# Recognition of a GST N-terminal domain by a helical minibinder

A proline, set between a cysteine and a phenylalanine, was the landmark of this site on a GST N-terminal domain-containing protein from Gammaproteobacteria. Against it lay a minibinder of 93 residues. All structures and binding effects described here were computed, and none was measured.

Target sequence: MSENYTLYQYESCPFCYRVRLFLDEAGITLQLKDTMMDQGAFVELIRGGGSPTVPCLRIEDSSGDVRWLYESLDIIKFLKERKNQGNGFVD

Starting binder sequence: NELEKLREKVKKMFNSLISRLKNKKKLKRLLEEALRLVRESKDRRFFLMQMENSAKNNRRAFEEGYFSEEQLEKSVEKFLRDFIIMVRIKLSQ

Computed backbone of the complex, before any changes:
């Protein structure tokens, strides 16, 4: 496993729902943080990613470098690519 | 004044969404309760930002055809109910 993923989202967010449906259909499990119920997660998103917008995927590589990827369709595209490469997912 | 401008923006955004929906009275009461609780809170900006983000995302989902009116209504209602619970918990602390 070369990367760790955390999805910043909340349950009633429409585009977060789009990503979660994809995760379920693809059989992908990753950490979720709830930016509505967890103010700390909300602050992490703003400080790290620069925007309170959800969904946002936090991507940490093996070197500890962090990337923040916004937009539900871009997140889905990224995760599809990683799944096709056979890496990036840890149960 | 800045917070009051944001509050009025949020109120208008939600009222616009609700005007298209079947259960207007219920949703308007939930919106009014949510805004009342936020006014009592010391975290007003945080809560208003959450409301604004929800309204933006729901409008975009509807306008892009990702949500039907039924899905939009369920999404807006769930947000407001969950949000009210969360604000009440924070007020009790």
């Amino acid at each position: 496993m070369s990367e760790n993923y955390t999805l910043y989202q909340y349950e009633s967010c429409p585009f977060c729902y789009r990503v979660r449906l994809f995760l379920d259909e693809a059989g992908i499990t990753l950490q979720l943080k709830d930016t509505m119920m967890d103010q700390g997660a909300f602050v992490e998103l703003i400080r790290g990613g620069g925007s309170p917008t959800v969904p946002c995927l936090r991507i940490e590589d093996s070197s500890g470098d962090v990337r923040w990827l916004y937009e539900s369709l871009d997140i889905i595209k990224f995760l599809k690519e990683r799944k096709n490469q056979g890496n990036g997912f840890v149960d | 004044n800045e917070l009051e401008k944001l509050r009025e923006k949020v109120k208008k955004m939600f009222n616009s969404l609700i005007s298209r929906l079947k259960n207007k009275k219920k949703l308007k009461r939930l919106l009014e309760e949510a805004l009342r609780l936020v006014r009592e809170s010391k975290d007003r900006r945080f809560f208003l930002m959450q409301m604004e983000n929800s309204a933006k995302n729901n409008r975009r989902a509807f306008e892009e055809g990702y949500f039907s009116e039924e899905q939009l209504e369920k999404s807006v209602e769930k947000f407001l109910r969950d949000f009210i619970i969360m604000v009440r918990i924070k007020l009790s602390q």

The binder's third helix ran from the target's Gln39 and Phe42 to that proline, Pro14, and its neighbour Phe15. The following loop reached target Tyr17 and Arg18, and the fourth helix covered target residues 10 to 12, Met36 and Met37. Each step altered the template, meaning the best design up to that point.

## Step 1: Gln50Tyr, Asn58Met and Ala61Tyr

The predicted verdict on this variant was a severely impaired binder. Gln50 had hydrogen-bonded to the backbone of target Thr35, while Asn58 and Ala61 lay against target Pro14. With all three enlarged, the binder could not be placed reliably. Crowding was a plausible cause, but no single change could be blamed, and the starting design remained the template.

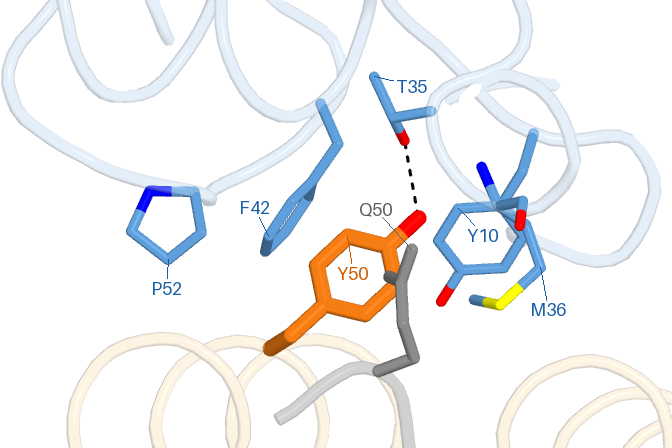
Gln50Tyr, with the old side chain in gray, the new one in orange, and target Tyr10, Thr35, Met36, Phe42 and Pro52 in blue. Here and below, any dashes link polar atoms that lie close in one sampled model; the discussion ignores those that don't recur across predictions.

## Step 2: Lys78Met

What Lys78Met did to predicted binding was weaken it. On the fourth helix, the lysine had rested against target Glu11 and Ser12, forming a salt bridge with the glutamate. Methionine offered similar length without charge, and its placement was uncertain. The charge probably mattered, especially with the binder's acidic Asp82 also near Glu11. Lysine was kept.

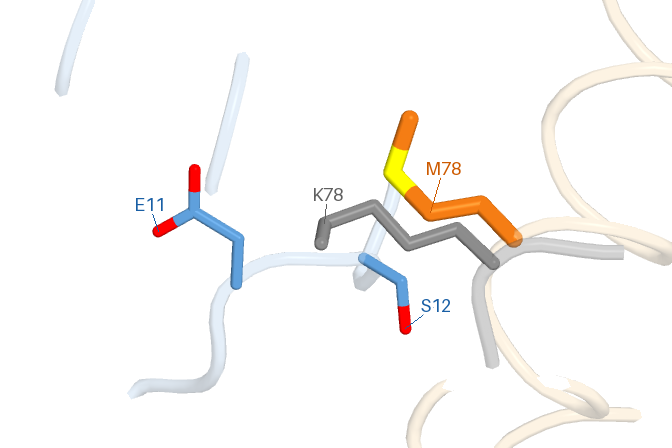
Lys78Met beside target Glu11 and Ser12.

## Step 3: Phe46Arg

Phe46Arg was expected to improve binding. Like the phenylalanine, this third-helix arginine lay against target Gln39 and Phe42, and it added a hydrogen bond to Gln39. A flexible chain with a polar tip seemed to suit this partly polar, partly aromatic surface, although the bond itself need not have caused the gain. The variant became the template.

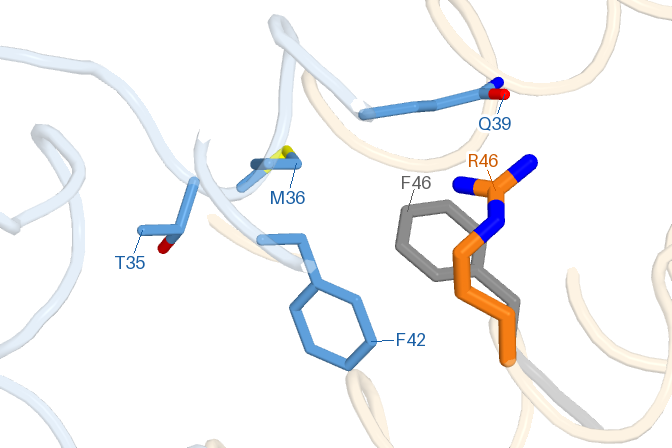
Phe46Arg with target Thr35, Met36, Gln39 and Phe42.

## Step 4: Arg60Lys

Introducing Arg60Lys sharply lowered computed binding to the target. From the third helix, arginine had touched target Phe15 and formed a salt bridge with target Glu71. Lysine kept the ring contact but not the bridge, and binder Met49 lost touch with target Pro52. Positive charge alone apparently could not replace arginine's reach and broad guanidinium group, so Arg60 stayed.

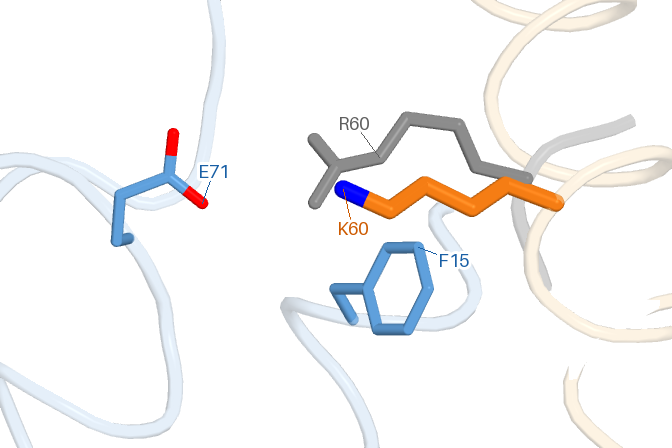
Arg60Lys with target Phe15 and Glu71.

## Step 5: Leu6Lys

Built from the template, the Leu6Lys variant was predicted to be the stronger binder. Neither side chain at this first-helix position made lasting contact with the target. Elsewhere, binder Asn57 ceased to touch target Pro14, but the contacts did not explain the gain. Lys6 joined Arg46 in the template.

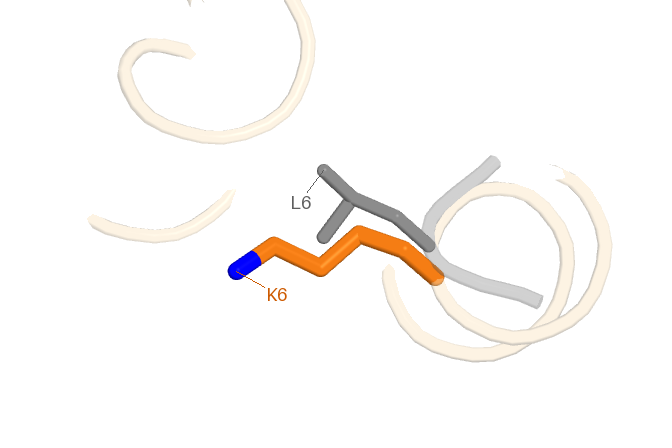
Leu6Lys, with no target residue near enough to be drawn.

## Step 6: Gln50Leu

Applied to the template, Gln50Leu favored binding in the model. This third-helix position gave up its hydrogen bond to the backbone of target Thr35, stayed against Phe42 and gained contact with Met36. Between those nonpolar target residues, a moderately sized hydrocarbon was probably worth more than an amide that had to shed water to make its bond. Leu50 was carried forward.

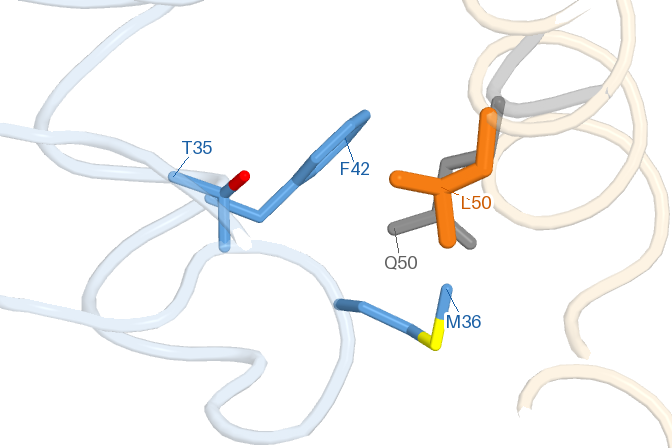
Gln50Leu among target Thr35, Met36 and Phe42.

## Step 7: Phe67Leu

For Phe67Leu, the computed verdict was a greatly impaired binder. The phenylalanine, in the loop after the third helix, had leaned on target Pro14, whereas the variant gave no dependable complex. Aromatic rings pair well with proline, and in this template the smaller leucine may have covered it poorly. The change was set aside.

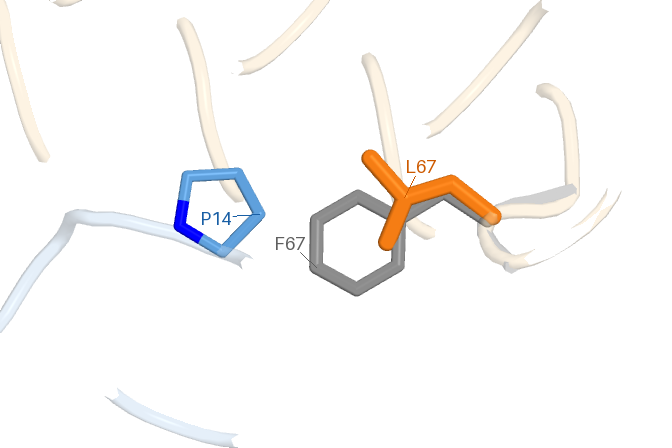
Phe67Leu near target Pro14, with the variant laid onto the earlier design's pose.

## Step 8: Tyr66Asp

The modelled effect of Tyr66Asp was to weaken binding. The loop tyrosine had spread across target Phe15, Tyr17 and Arg18, and aspartate traded that coverage for a salt bridge to Arg18. Binder Asn57 regained target Pro14, while binder Ser75 lost a hydrogen bond to the backbone of target Ser12. The ion pair apparently did not repay the loss of the ring, and tyrosine was retained.

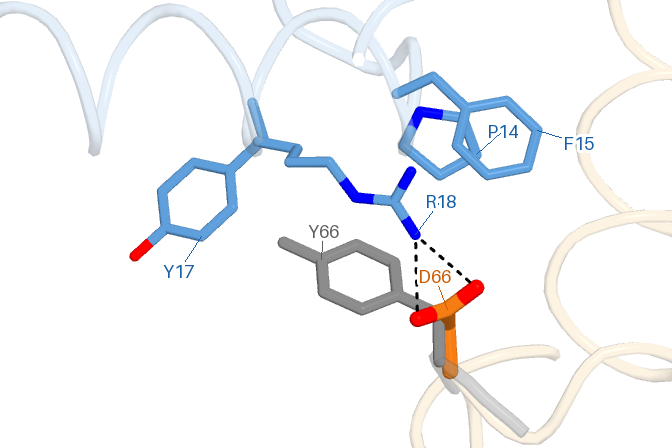
Tyr66Asp with target Pro14, Phe15, Tyr17 and Arg18.

## Step 9: Asn57Ile

Asn57Ile was expected to weaken binding greatly. On the third helix, asparagine had touched target Phe15 and hydrogen-bonded to the backbone of target Val54. The variant found no convincing position on the target. Isoleucine's side chain could not supply that bond, and its branching may also have fitted badly. The template kept Asn57.

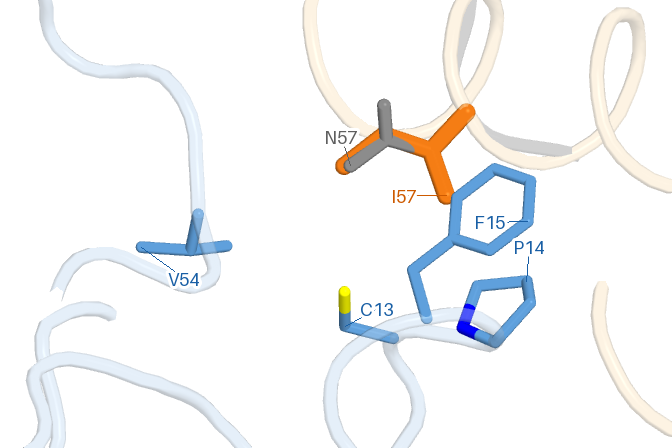
Asn57Ile overlaid on the earlier design's pose, with target Cys13, Pro14, Phe15 and Val54.

## Step 10: Tyr66Phe

Introducing Tyr66Phe left predicted binding essentially intact. Phenylalanine covered target Phe15, Tyr17 and Arg18 as tyrosine had, and binder Glu64 gained a salt bridge to Arg18. Read alongside the aspartate result, this suggested that the ring mattered more than its hydroxyl. With no clear gain, the template was unchanged.

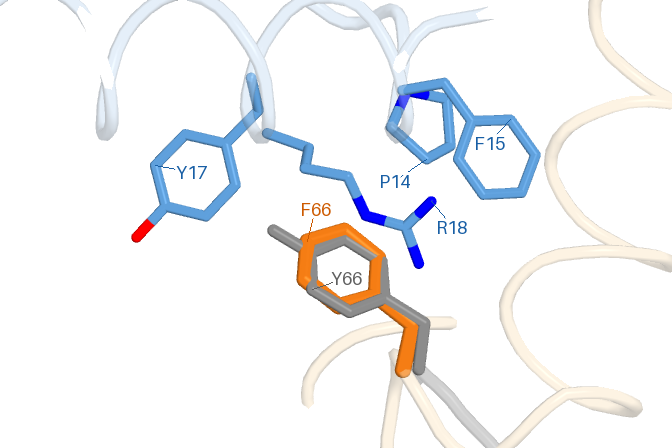
Tyr66Phe with target Pro14, Phe15, Tyr17 and Arg18.

## Step 11: Glu2Tyr

The Glu2Tyr variant was computed to be neither clearly stronger nor weaker than the template. Position 2 lay on the first helix, where neither glutamate nor tyrosine engaged the target consistently. The change was not adopted.

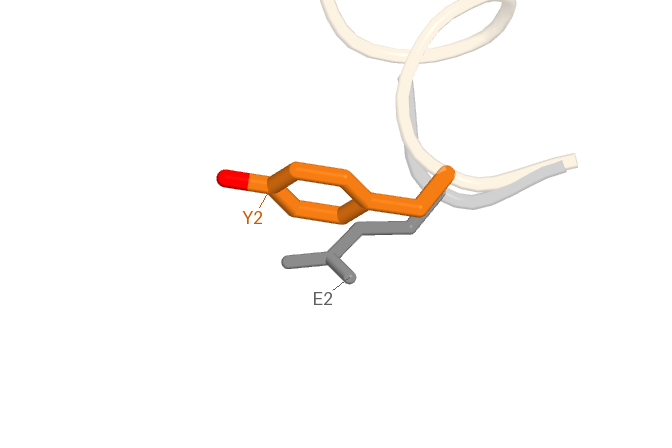
Glu2Tyr, with no target residue within drawing distance.

## Step 12: Ser54Ile

Applied to the template, Ser54Ile strongly disfavored predicted binding. The third-helix serine had only grazed target Tyr10, whereas isoleucine pressed against Tyr10 and Cys13. Binder Arg46 gained a hydrogen bond to the backbone of target Met36, and binder Asn57 again met target Pro14.

The fourth helix, however, loosened: Ser75 lost its bond to target Ser12, Lys78 parted from the same residue, and Asp82 left target Met36. The added bulk may have acted as a wedge, making local contacts at the expense of others. Serine was kept.

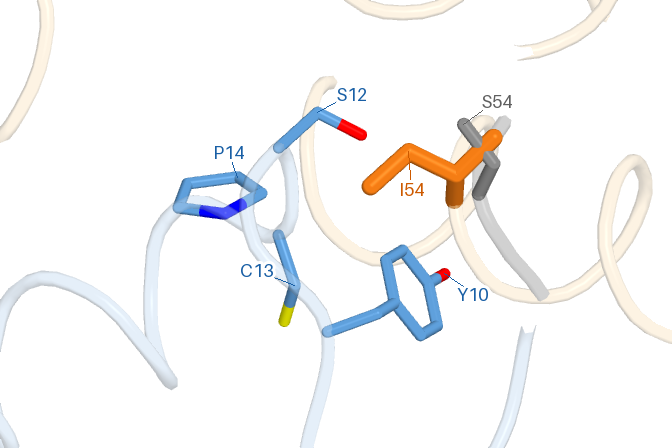
Ser54Ile among target Tyr10, Ser12, Cys13 and Pro14.

## Step 13: Arg46His, Ala61Gln and Phe67Met

The verdict predicted for this combination was a much poorer binder. Arg46 had lain on target Gln39 and Phe42, Ala61 on target Pro14 and Phe15, and Phe67 on that same proline. No trustworthy arrangement emerged for their replacements, and all were dropped. As in step 1, enlarging Ala61 accompanied a large loss, but its share could not be separated.

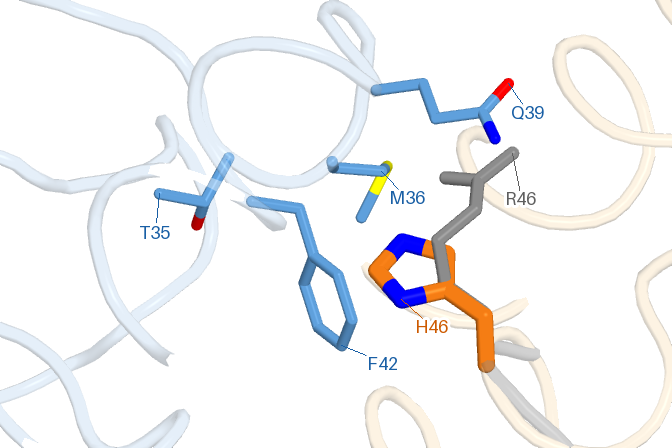
Arg46His overlaid on the earlier design's pose, with target Thr35, Met36, Gln39 and Phe42.

## Step 14: Glu64Leu

What Glu64Leu did to computed binding was weaken it severely. Late in the third helix, glutamate had rested against target Phe15; with leucine, the complex was poorly defined. Target Arg18, which this glutamate had reached in step 10, might have favored an acidic neighbour, although the template's own contacts did not establish that. Glu64 remained.

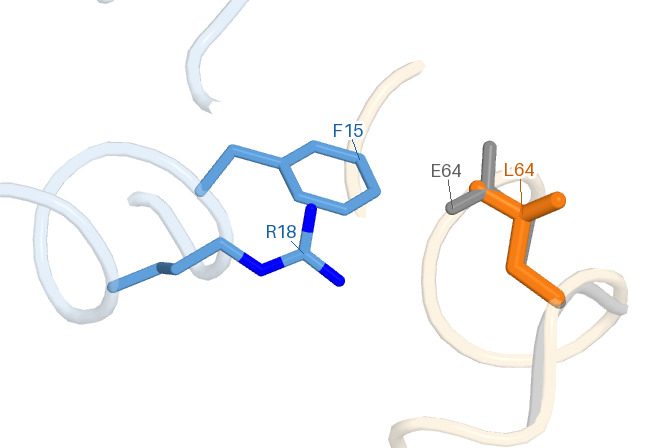
Glu64Leu superimposed on the earlier design's pose, beside target Phe15 and Arg18.

## Step 15: Phe79Thr

Phe79Thr was expected to weaken binding by a wide margin. The fourth-helix phenylalanine had spanned target Tyr10 and Met36. Threonine reached neither and instead hydrogen-bonded to target Ser12. A small polar group seemed a poor exchange for broad nonpolar contact, and the template kept its ring.

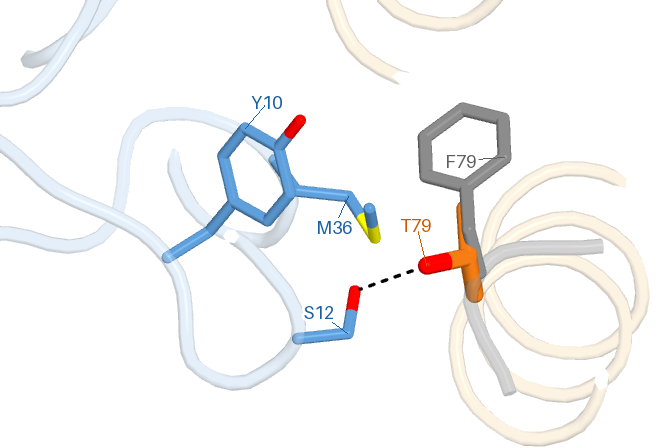
Phe79Thr with target Tyr10, Ser12 and Met36.

## Step 16: Arg46Phe, Tyr66Leu and Phe67Ile

Introducing these three changes drastically lowered predicted binding. One reversed step 3 beside target Gln39 and Phe42, and the others removed the loop rings that had covered target Pro14, Phe15, Tyr17 and Arg18. The new contacts could not be assigned with confidence. Losing both rings may have compounded the reversal, but the effects were not isolated, and none of the changes was kept.

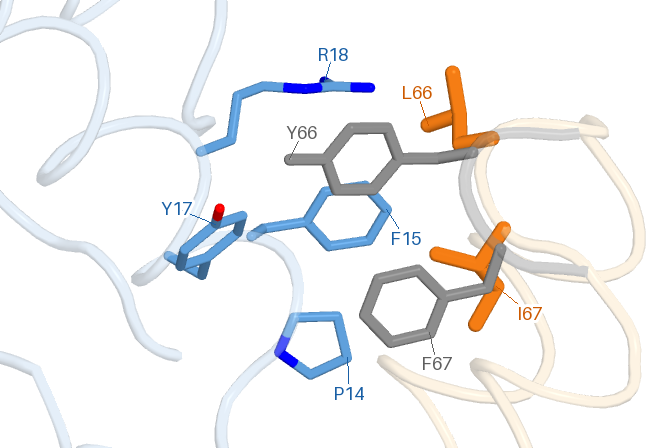
Tyr66Leu and Phe67Ile laid onto the earlier design's pose, with target Pro14, Phe15, Tyr17 and Arg18.

## Step 17: Asn53Val, Tyr66Phe and Phe67Leu

Built from the template, this triple variant was modelled as the stronger binder. On the third helix, Asn53 had merely brushed target Pro52 and Thr53, whereas valine settled against both. Phe66 lay on target Pro14 and Arg18, giving up the tyrosine's contacts with Phe15 and Tyr17. Leu67 maintained contact with Pro14, and binder Glu64 gained a salt bridge to Arg18.

Alone, Tyr66Phe had been neutral and Phe67Leu very damaging, so context evidently mattered. Valine's packing may have offset a cost in the loop, or Phe66 may have helped leucine cover the proline. Since Asn53Val was never tried alone, the credit belonged to the combination, which became the template.

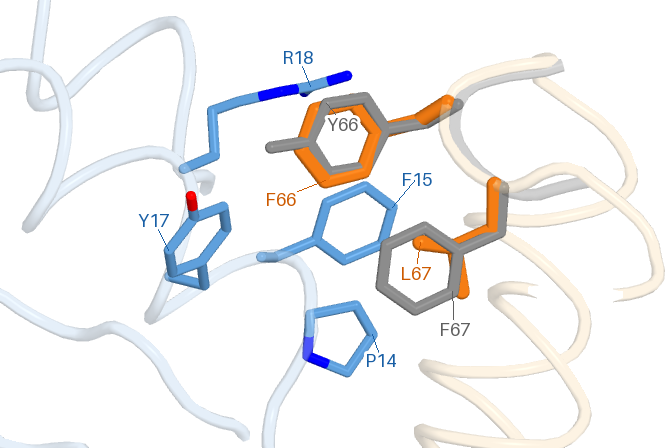
Tyr66Phe and Phe67Leu with target Pro14, Phe15, Tyr17 and Arg18.

## Step 18: Arg46Met

Applied to the new template, Arg46Met was roughly neutral for predicted binding. Methionine lay on target Gln39 and Phe42 just as arginine had, and binder Lys90 came into contact with Gln39. Arginine's hydrogen bond from step 3 had not persisted in later templates, so a long, flexible chain probably counted for more than charge here. Arg46 stayed.

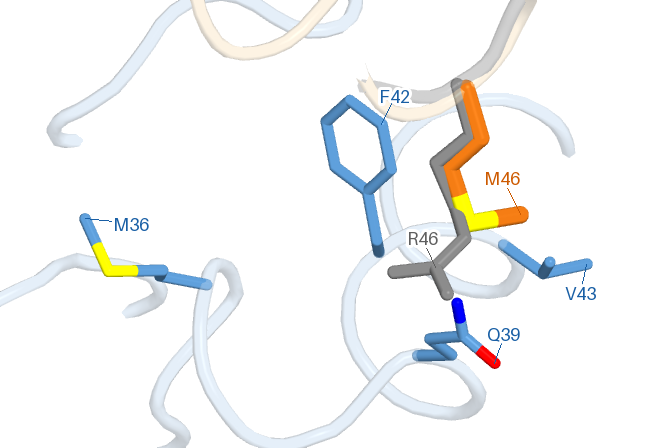
Arg46Met with target Met36, Gln39, Phe42 and Val43.

## The design with Leu6Lys, Phe46Arg, Gln50Leu, Asn53Val, Tyr66Phe and Phe67Leu

The template from step 17 was the best design overall, and it was predicted to bind far better than the starting binder.

Final binder sequence: NELEKKREKVKKMFNSLISRLKNKKKLKRLLEEALRLVRESKDRRRFLMLMEVSAKNNRRAFEEGFLSEEQLEKSVEKFLRDFIIMVRIKLSQ

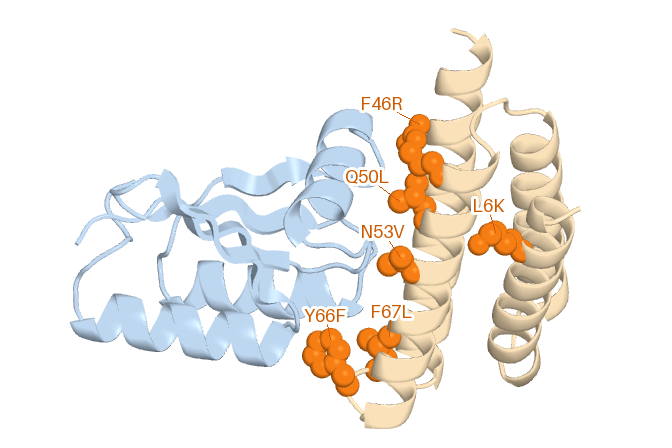
The whole final complex, with the target in pale blue, the binder in pale orange and the side chains that differ from the start as orange spheres.

## What the target asked of a binder

The predictions favored nonpolar coverage around target Phe42, Met36 and Pro52. On the binder, this meant a long, flexible arginine or methionine at 46, leucine at 50 and, as part of a combination, valine at 53. Binder Phe79 supplied a ring across target Tyr10 and Met36. Binder Met49 and Met86 added further packing but were never varied.

Around target Pro14 and Phe15, the predictions favored an aromatic residue at binder position 66 and a hydrophobic one at 67, where leucine succeeded only alongside Val53 and Phe66. They also favored specific polar partners: Asn57 for the backbone of target Val54, Arg60 for target Glu71, Lys78 for target Glu11, and Glu64 near target Phe15 and Arg18.

The changes to avoid, by the same predictions, were removing those polar partners, shortening Arg60 even to lysine, and trading the rings at 66 or 79 for small polar groups. Bulk at 54 was also disfavored, as it may have been at 61, which was enlarged only in combinations. A new hydrogen bond or salt bridge was no assurance of better predicted binding when existing packing was lost to make it.